# Tracing mutations in a nanobody designed against MinC

The target was the probable septum site-determining protein MinC from Synechococcus elongatus.

Target sequence: MSDVDASTPSAEEAIAPDIDSDSDAAVETPAAEPAIAPPIQLEAEGDRWWLRLPSAPPVGQEANADGLTWLDLQQSLQQLLQGQENFWDAGAELHLFADSWLLDGRQLEWLSQQLARVDLKLTRITTQRRQTAVAAVSLGLSIEQPITQADPWQRKTSTSPIAAPLYLKRTLRSGAEVRHNGSVIVVGDVNPGSSIVASGDILVWGNLRGIAHAGAAGNSDATIFALSLAATQLRIGDRLARLPSSQAAGYPETAQVIDGQIQIRRADPGGK

Starting nanobody, numbered sequentially along its chain: EVQLVESGGGLVQAGGSLRLSCVASGITSPLIFMAWYRQPPGNERDWVATILLEYTEYADSVKGRFTVSRDNAKNTLYLQMNSLEPEDTATYYCWDFFRKIWGQGTLVTVSS

This is the structural model for those sequences.
């Protein structure tokens, strides 16, 4: 079998250029493909580090197509990290690509702790699962969700596909960044030091005190709503508003671009 | 084309009750973020209630008397109005925040 080098994976997944672990070969078993590469590897691209999980098990199964369970991945990660020389500066940020794995807060905390033992800081997750994204946000991680289905009620206004709204039943704590190619709904507060970047609308059922950027792909018709809109900086499309630091108004408010300027009004979304 | 159509308005005596409906047609995703507004005769449009999924918020003037709800199977938003007062006389409109569309309105008249 001379084509071990021919199977280049699709570039659609963020495949790291430094996959170099296949050096040592199929030696033993005639029945199966060689098991010479670990299922999980730590990769670098420029100044960023990343960890890509293999494909998740199908619904209702414990193991993926390669026979790997979550426990197997835990063991592989521990082995990988135990043998690593630190080729990165302490505290280097790491981006996890979790595919469609359904991970809860305990699993994500475990991952973060293992990476921290070798001076890597898990800071960002790409996931296809909203439940994993919610767990990640509750731990203060930044999230990216790829589009899995077009949103039929929004028309395309950019070259990028628009995802369904991201729904978070959590307060965004200081340091959290949420970036979503669609609208973002938070049932909870958005605390100072956190940020939301949405290509659609932003809705906060609570106190919005962090940074909010709606219509981030250039849509000036996007709206920001909050039960208490106390953010010091808002962006809609390419417009920016800096607001005085002040007490909450005590009633729901919207921010919209009107006559080329961001204006904040009592929650009257039809007030154009 | 997406449309919102309100219904259920009419004449009612003070202290009475009405239930307004707002039916969305032409949608393929659920009603997520909706509101009721009202415009009293000769006055500005006032916010009445907002619903986000299962969470609700009301204007002070209607708290305890009005209840907003929805039925996603029917793509319908409801406003249950109890203990109606003459000051509740208005044309009532529903609003879809994400789709940015208004209904055409339904008139409620509360007589003393």
């Amino acid at each position: 079998m001379s084509d071990v080098d021919a199977s280049t994976p699709s570039a659609e997944e963020a495949i790291a250029p430094d996959i170099d672990s296949d050096s040592d070969a199929a030696v033993e078993t005639p029945a199966a493909e060689p098991a010479i590469a670990p299922p999980i590897q730590l990769e670098a691209e420029g100044d960023r580090w990343w960890l890509r999980l293999p494909s998740a098990p199908p619904v209702g199964q414990e193991a993926n197509a390669d026979g790997l369970t979550w426990l197997d991945l835990q063991q592989s990660l521990q082995q990988l990290l135990q043998g690593q020389e630190n080729f990165w500066d302490a505290g280097a940020e790491l981006h996890l690509f979790a595919d469609s794995w359904l991970l809860d807060g305990r699993q994500l905390e475990w991952l973060s702790q293992q990476l921290a033992r070798v001076d890597l800081k898990l800071t960002r997750i790409t996931t296809q699962r909203r439940q994993t994204a919610v767990a990640a946000v509750s731990l203060g991680l930044s999230i990216e969700q790829p589009i899995t289905q077009a949103d039929p009620w929004q028309r395309k206004t950019s070259t990028s596909p628009i995802a369904a709204p991201l729904y978070l039943k959590r307060t965004l704590r200081s340091g959290a960044e949420v970036r979503h190619n669609g609208s973002v709904i938070v049932v909870g507060d958005v605390n100072p030091g956190s940020s939301i970047v949405a290509s659609g609308d932003i809705l906060v059922w609570g106190n919005l005190r962090g940074i909010a950027h709606a219509g981030a792909a250039g849509n000036s018709d996007a709206t920001i709503f909050a039960l208490s809109l106390a953010a010091t900086q808002l962006r809609i499309g390419d417009r920016l508003a800096r607001l005085p630091s002040s007490q909450a108004a005590g009633y729901p408010e919207t921010a919209q671009v009107i006559d080329g300027q961001i204006q904040i009004r009592r929650a009257d979304p039809g007030g154009k | 084309e997406v449309q919102l159509v309100e219904s259920g308005g009419g004449l009612v005596q003070a202290g009475g009750s009405l239930r307004l409906s707002c039916v969305a047609s032409g949608i393929t995703s659920p009603l997520i973020f909706m509101a009721w507004y009202r415009q009293p005769p000769g006055n500005e449009r006032d916010w009445v209630a907002t619903i986000l999924l299962e969470y609700t918020e009301y204007a002070d003037s209607v708290k305890g008397r009005f209840t907003v709800s929805r039925d996603n199977a029917k793509n319908t938003l409801y406003l249950q109005m109890n203990s109606l007062e003459p000051e509740d006389t208005a044309t009532y409109y529903c609003w879809d925040f994400f789709r940015k569309i208004w209904g055409q309105g339904t008139l409620v008249t509360v007589s003393s």

All structures and binding outcomes described here were computed, not measured.

## Variant 1: positions 54 and 98

With binder glutamate 54 mutated to serine and phenylalanine 98 to histidine, the complex was predicted to form far less readily. In the starting design, Glu54 in CDR2 made a salt bridge with target Lys169, and Phe98 in CDR3 rested against target Ser183 and Ile185. The variant had no reliable docked position. Losing the charge or making the ring more polar could each have been responsible.

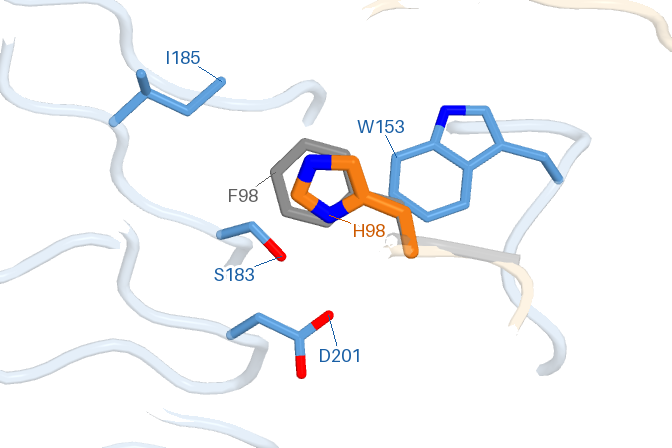
Phenylalanine 98 to histidine, overlaid on the earlier pose near target Ser183, Ile185 and Asp201, with the old side chain gray, the new one orange and target residues blue. In every panel, a dashed line is a polar contact in that particular model; the discussion ignores those that don't recur across predictions.

## Variant 2: positions 57 and 99

The variant combining glutamate 57 to lysine and arginine 99 to tyrosine was predicted to bind more strongly. Lys57 in CDR2 lay against target Trp205 and Leu227, as glutamate had, while neither residue at CDR3 position 99 held a steady contact. The binder's Glu54 even lost its salt bridge, so the contacts did not explain the gain. Both mutations were carried forward in the best design so far.

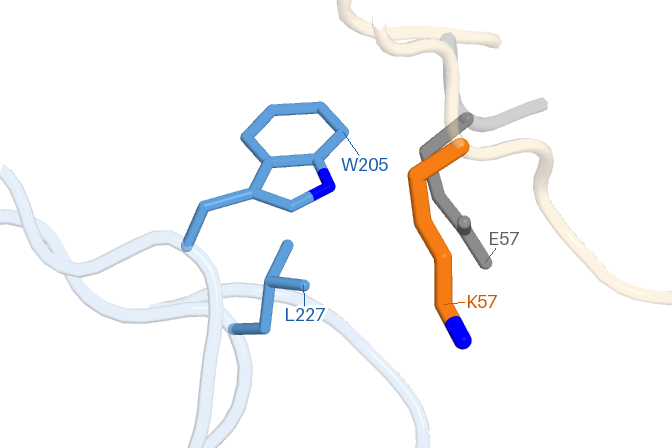
Glutamate 57 to lysine, beside target Trp205 and Leu227.

## Variant 3: position 33

All told, the phenylalanine 33 to tyrosine variant was predicted to bind far more weakly than the best design so far. Phe33 in CDR1 had packed against target Leu203 and Phe225, and with tyrosine no dependable pose emerged. The added hydroxyl may have been hard to accommodate on that hydrophobic patch in this arrangement.

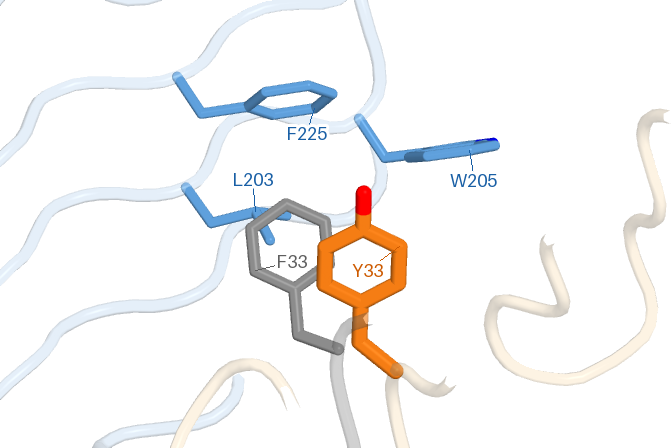
Phenylalanine 33 to tyrosine, near target Leu203, Trp205 and Phe225.

## Variant 4: positions 31 and 33

Mutating leucine 31 to isoleucine and phenylalanine 33 to tyrosine gave a severely compromised binder in the predictions. Leu31 in CDR1 had made no lasting target contact, and changing it did not restore a credible pose. Tyr33 alone had already produced such a drop, so little could be learned about isoleucine.

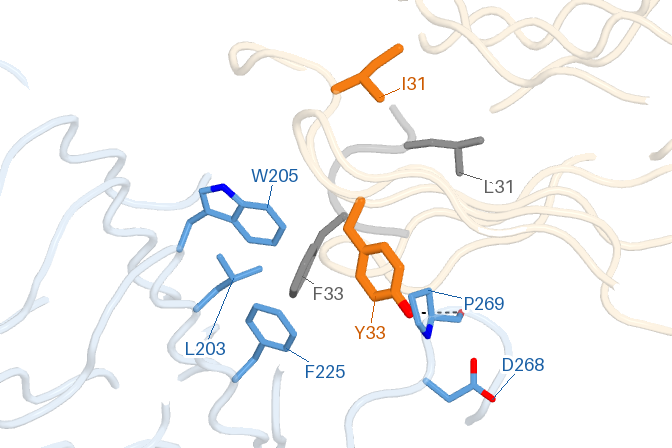
Leucine 31 to isoleucine and phenylalanine 33 to tyrosine, with target Leu203, Trp205 and Phe225.

## Variant 5: positions 50 and 52

When the binder underwent threonine 50 to leucine and leucine 52 to alanine, its complex was expected to form much less readily. Both CDR2 residues had touched target Trp205, and Leu52 also reached Ile185 and Leu203. The variant could not be placed with confidence. Alanine may have left a hydrophobic gap, or the larger Leu50 may have crowded the tryptophan.

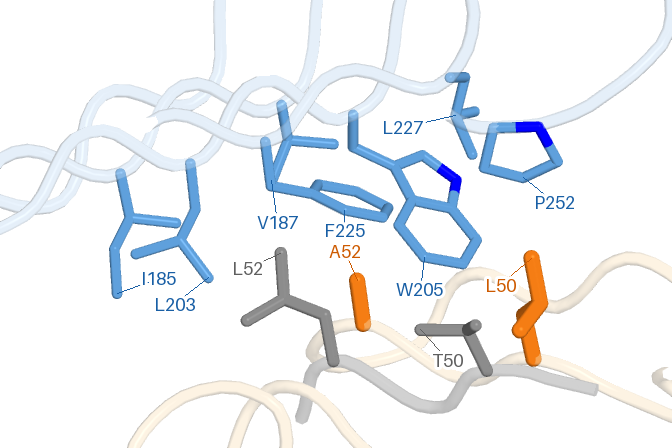
Threonine 50 to leucine and leucine 52 to alanine, near target Ile185, Leu203 and Trp205.

## Variant 6: positions 50 and 100

The threonine 50 to asparagine and lysine 100 to glycine variant was expected to bind far less strongly. Thr50 had leaned on target Trp205, and Lys100 in CDR3 had formed a salt bridge with target Asp201. No convincing pose remained. Asparagine is more polar than threonine, while glycine removes the charge and loosens the backbone, so either could have mattered.

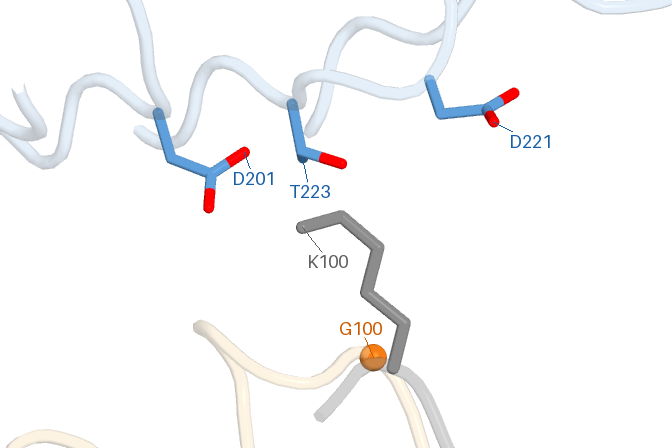
Lysine 100 to glycine, near target Asp201, Asp221 and Thr223.

## Variant 7: position 100

Overall, the lysine 100 to isoleucine variant was modelled as binding far more weakly. Isoleucine cannot pair with target Asp201, and the binder again lacked a trustworthy pose. This single mutation suggested that the lysine's salt bridge helped anchor CDR3.

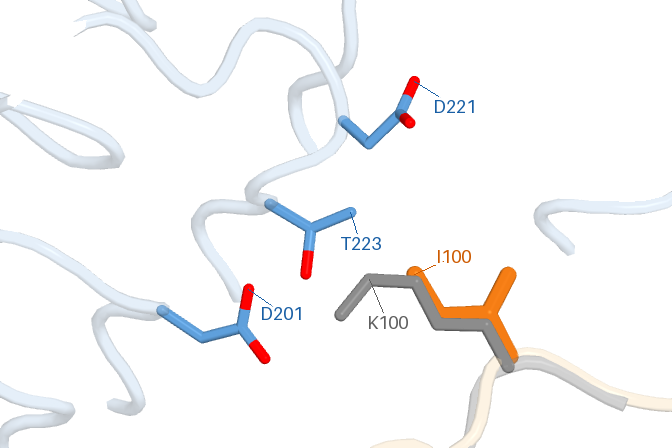
Lysine 100 to isoleucine, overlaid on the earlier pose near target Asp201, Asp221 and Thr223.

## Variant 8: positions 56 and 98

The variant with threonine 56 to serine and phenylalanine 98 to arginine behaved as a compromised binder in the model. CDR2 position 56 only grazed target Trp205 with either side chain, but Arg98 lost the contact that phenylalanine had made with target Ile185. A charged group suits that hydrophobic residue poorly, making arginine the likelier cause, though it was not tested alone. The binder's Glu54 regained its salt bridge without reversing the outcome.

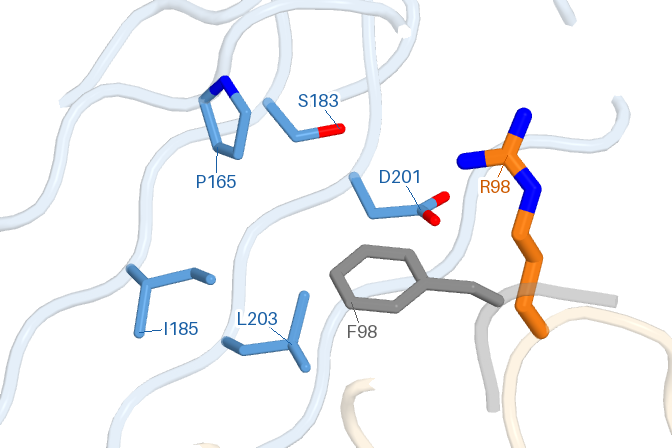
Phenylalanine 98 to arginine, near target Pro165, Ile185 and Leu203.

## Variant 9: position 52

With leucine 52 mutated to methionine, the complex was predicted to form less readily. Met52 kept the contacts with target Ile185, Leu203 and Trp205, and the Glu54 salt bridge returned. However, the binder's framework residues Tyr37 and Trp47 lost their packing against target Ala267 and Pro252, respectively. Branched leucine may have seated the binder better than flexible methionine.

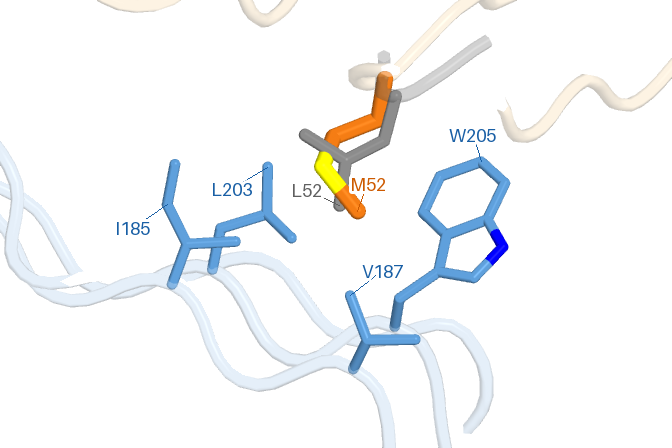
Leucine 52 to methionine, among target Ile185, Val187, Leu203 and Trp205.

## Variant 10: positions 52 and 100

The leucine 52 to methionine and lysine 100 to threonine variant was predicted to bind much less strongly. Met52 alone had still allowed a pose, but this pair gave none that could be trusted. That pointed again to the loss of lysine's salt bridge with target Asp201, which short, neutral threonine cannot make.

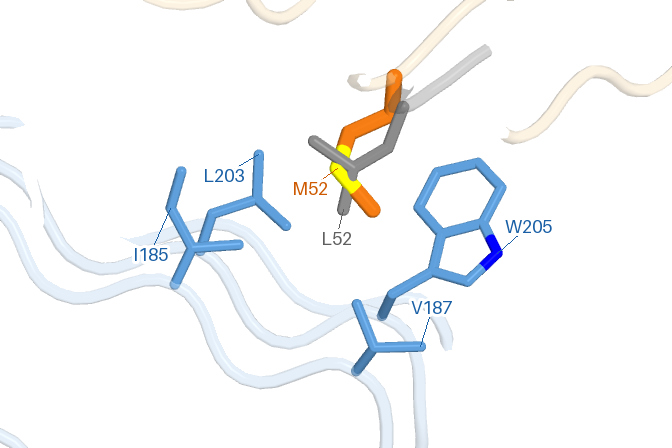
Leucine 52 to methionine in this double mutant, near target Ile185, Leu203 and Trp205.

## Variant 11: position 33

On balance, the phenylalanine 33 to methionine variant was predicted to bind more strongly. Met33 touched the same target residues, Leu203 and Phe225, so no new partner accounted for the gain. Its flexible chain may have fitted the patch more closely than a rigid ring. Met33 became part of the best design so far.

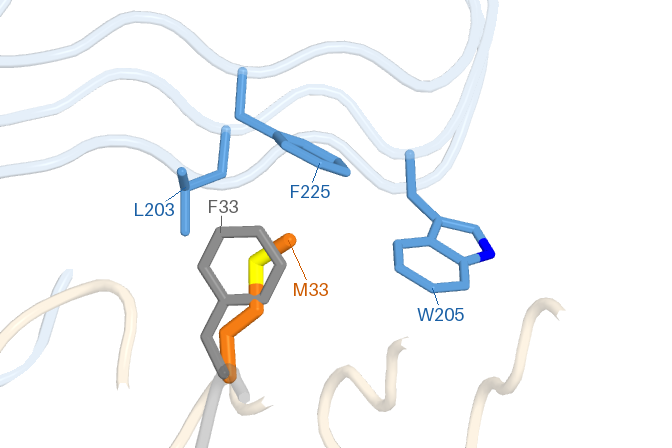
Phenylalanine 33 to methionine, near target Leu203, Trp205 and Phe225.

## Variant 12: positions 55 and 98

Mutating tyrosine 55 to proline and phenylalanine 98 to tryptophan produced a badly compromised binder in the predictions. Tyr55 in CDR2 had hydrogen-bonded to target Lys169 and packed against Val187 and Trp205. Phe98 had nestled among target Ile162, Ser183, Ile185 and Leu203. No reliable pose survived, perhaps because proline removed the ring and hydroxyl while constraining the loop, or because tryptophan was too bulky.

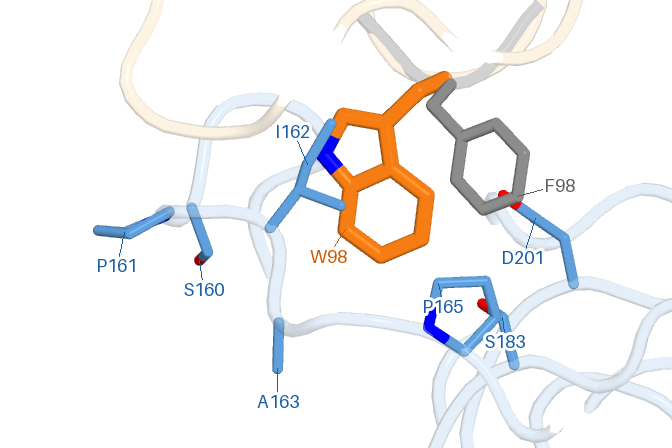
Phenylalanine 98 to tryptophan, overlaid on the earlier pose near target Ile162, Pro165 and Ser183.

## Variant 13: position 99

When tyrosine 99 was mutated back to arginine, the complex was expected to form less readily. In the Met33 design, Tyr99 packed against target Ile162, whereas arginine found no steady partner. Keeping contact with that hydrophobic loop residue therefore seemed useful.

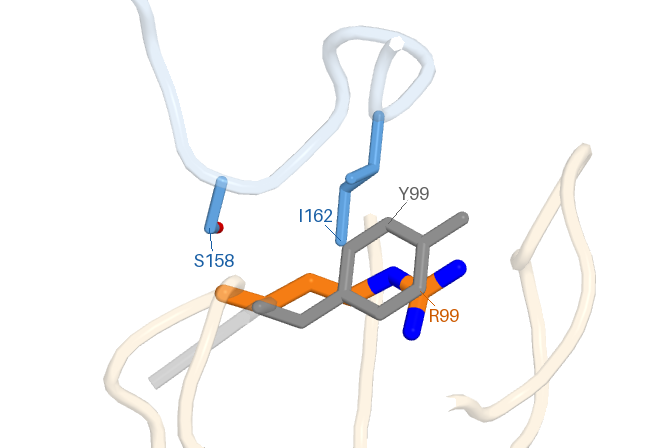
Tyrosine 99 to arginine, near target Ser158 and Ile162.

## Variant 14: positions 33 and 99

The methionine 33 to leucine and tyrosine 99 to arginine variant was modelled as binding less strongly. Leu33 preserved the packing against target Leu203 and Phe225, and binder Tyr37 gained a hydrogen bond to the backbone of target Asp268, but Arg99 again missed Ile162. Since arginine alone had caused a decline, leucine could not be blamed.

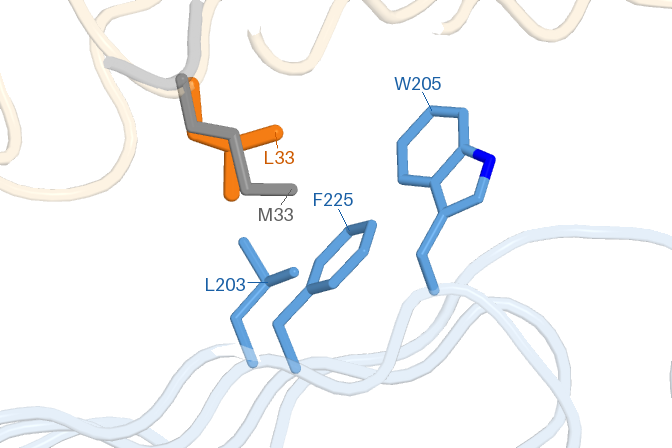
Methionine 33 to leucine, near target Leu203, Trp205 and Phe225.

## Variant 15: positions 33 and 53

All told, the methionine 33 to tyrosine and leucine 53 to serine variant was predicted to bind more strongly. The pose shifted, and Tyr33 left target Phe225, packing against Leu203, Trp205, Gly270 and Gly271 and hydrogen-bonding to the backbone of Pro269 and Gly271. Ser53 in CDR2 touched target Tyr167, as leucine had. Binder Thr28, Ser29 and Ile32 gained contacts with target Pro161, Ala164 and Ile185, respectively, while binder Tyr37, Trp47 and Tyr55 each lost one.

This sequence differed from variant 3 only at position 53. The smaller serine may thus have permitted a pose in which the tyrosine hydroxyl found partners. Both mutations were kept in the best design so far.

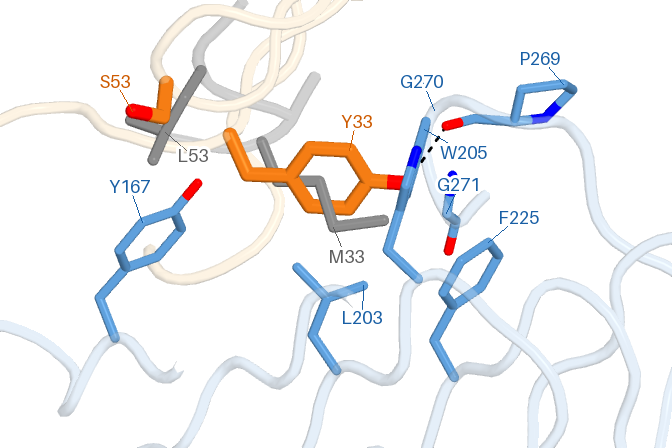
Methionine 33 to tyrosine and leucine 53 to serine, with target Tyr167, Leu203, Trp205 and Pro269 to Gly271.

## Variant 16: positions 33 and 95

The variant with tyrosine 33 to histidine and tryptophan 95 to tyrosine behaved as a severely compromised binder in the model. Trp95 in CDR3 had hydrogen-bonded to the backbone of target Gly270 and packed against Lys272, so both mutations altered residues holding the target's C-terminal tail. The shorter replacements may not have reached those backbone partners, and no credible pose was found. Their separate effects remained unknown.

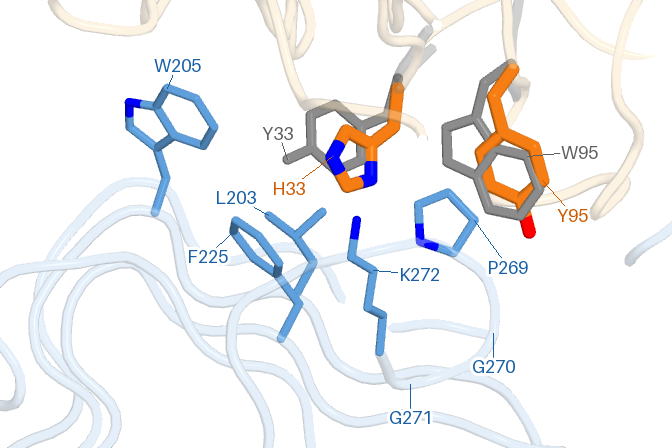
Tyrosine 33 to histidine and tryptophan 95 to tyrosine, near target Trp205 and Pro269 to Lys272.

## Variant 17: position 99

With tyrosine 99 mutated to arginine, the complex was predicted to form about as readily. Unlike in variant 13, arginine packed against target Ile162, which may explain why it was tolerated in the shifted pose. Binder Ile32 lost its contact with target Ile185, and Tyr33 its hydrogen bond to Gly271. Tyr99 was retained.

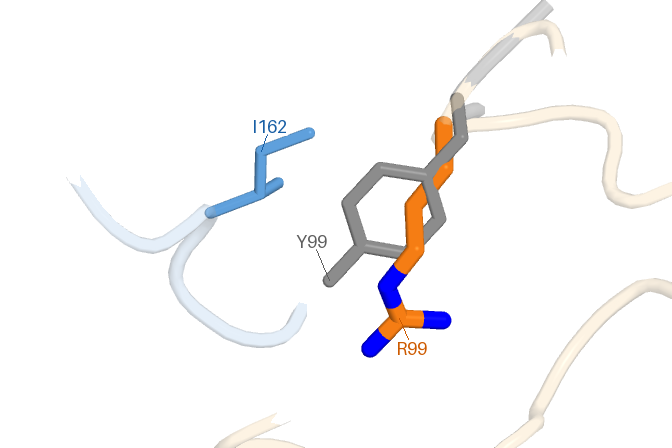
Tyrosine 99 to arginine, beside target Ile162.

## What the predictions favored against MinC

Variant 15 was the best design overall, carrying phenylalanine 33 to tyrosine, leucine 53 to serine, glutamate 57 to lysine and arginine 99 to tyrosine. It was predicted to bind far better than the starting design, although its interface was modelled with only moderate confidence.

Final sequence: EVQLVESGGGLVQAGGSLRLSCVASGITSPLIYMAWYRQPPGNERDWVATILSEYTKYADSVKGRFTVSRDNAKNTLYLQMNSLEPEDTATYYCWDFFYKIWGQGTLVTVSS

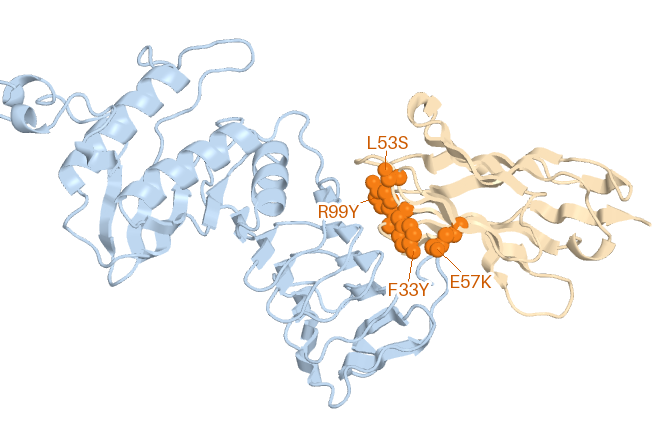
The whole final complex, with the target pale blue, the binder pale orange and side chains that differ from the start as orange spheres.

The predictions favored hydrophobic cover for the target's strand residues Ile185, Val187, Leu203, Trp205 and Phe225, supplied by binder Leu52, Tyr55, Phe97 and Phe98. Leucine was preferred to methionine at 52, and every replacement of Phe98 fared worse, though always alongside another mutation. The clearest polar preference was binder Lys100 opposite target Asp201. The salt bridge from binder Glu54 to target Lys169 appeared less decisive.

At binder position 33, the predictions favored methionine in the earlier pose, or tyrosine when paired with serine at 53. In that pairing, Tyr33, Thr50 and Trp95 hydrogen-bonded to the backbone of the target's tail. Position 99 did best when it reached target Ile162, which tyrosine managed more consistently than arginine.

The changes to avoid, on these predictions, were neutral replacements for Lys100, tyrosine at 33 with leucine still at 53, and, less certainly, shrinking Leu52 or placing polar, charged or bulkier side chains at 98.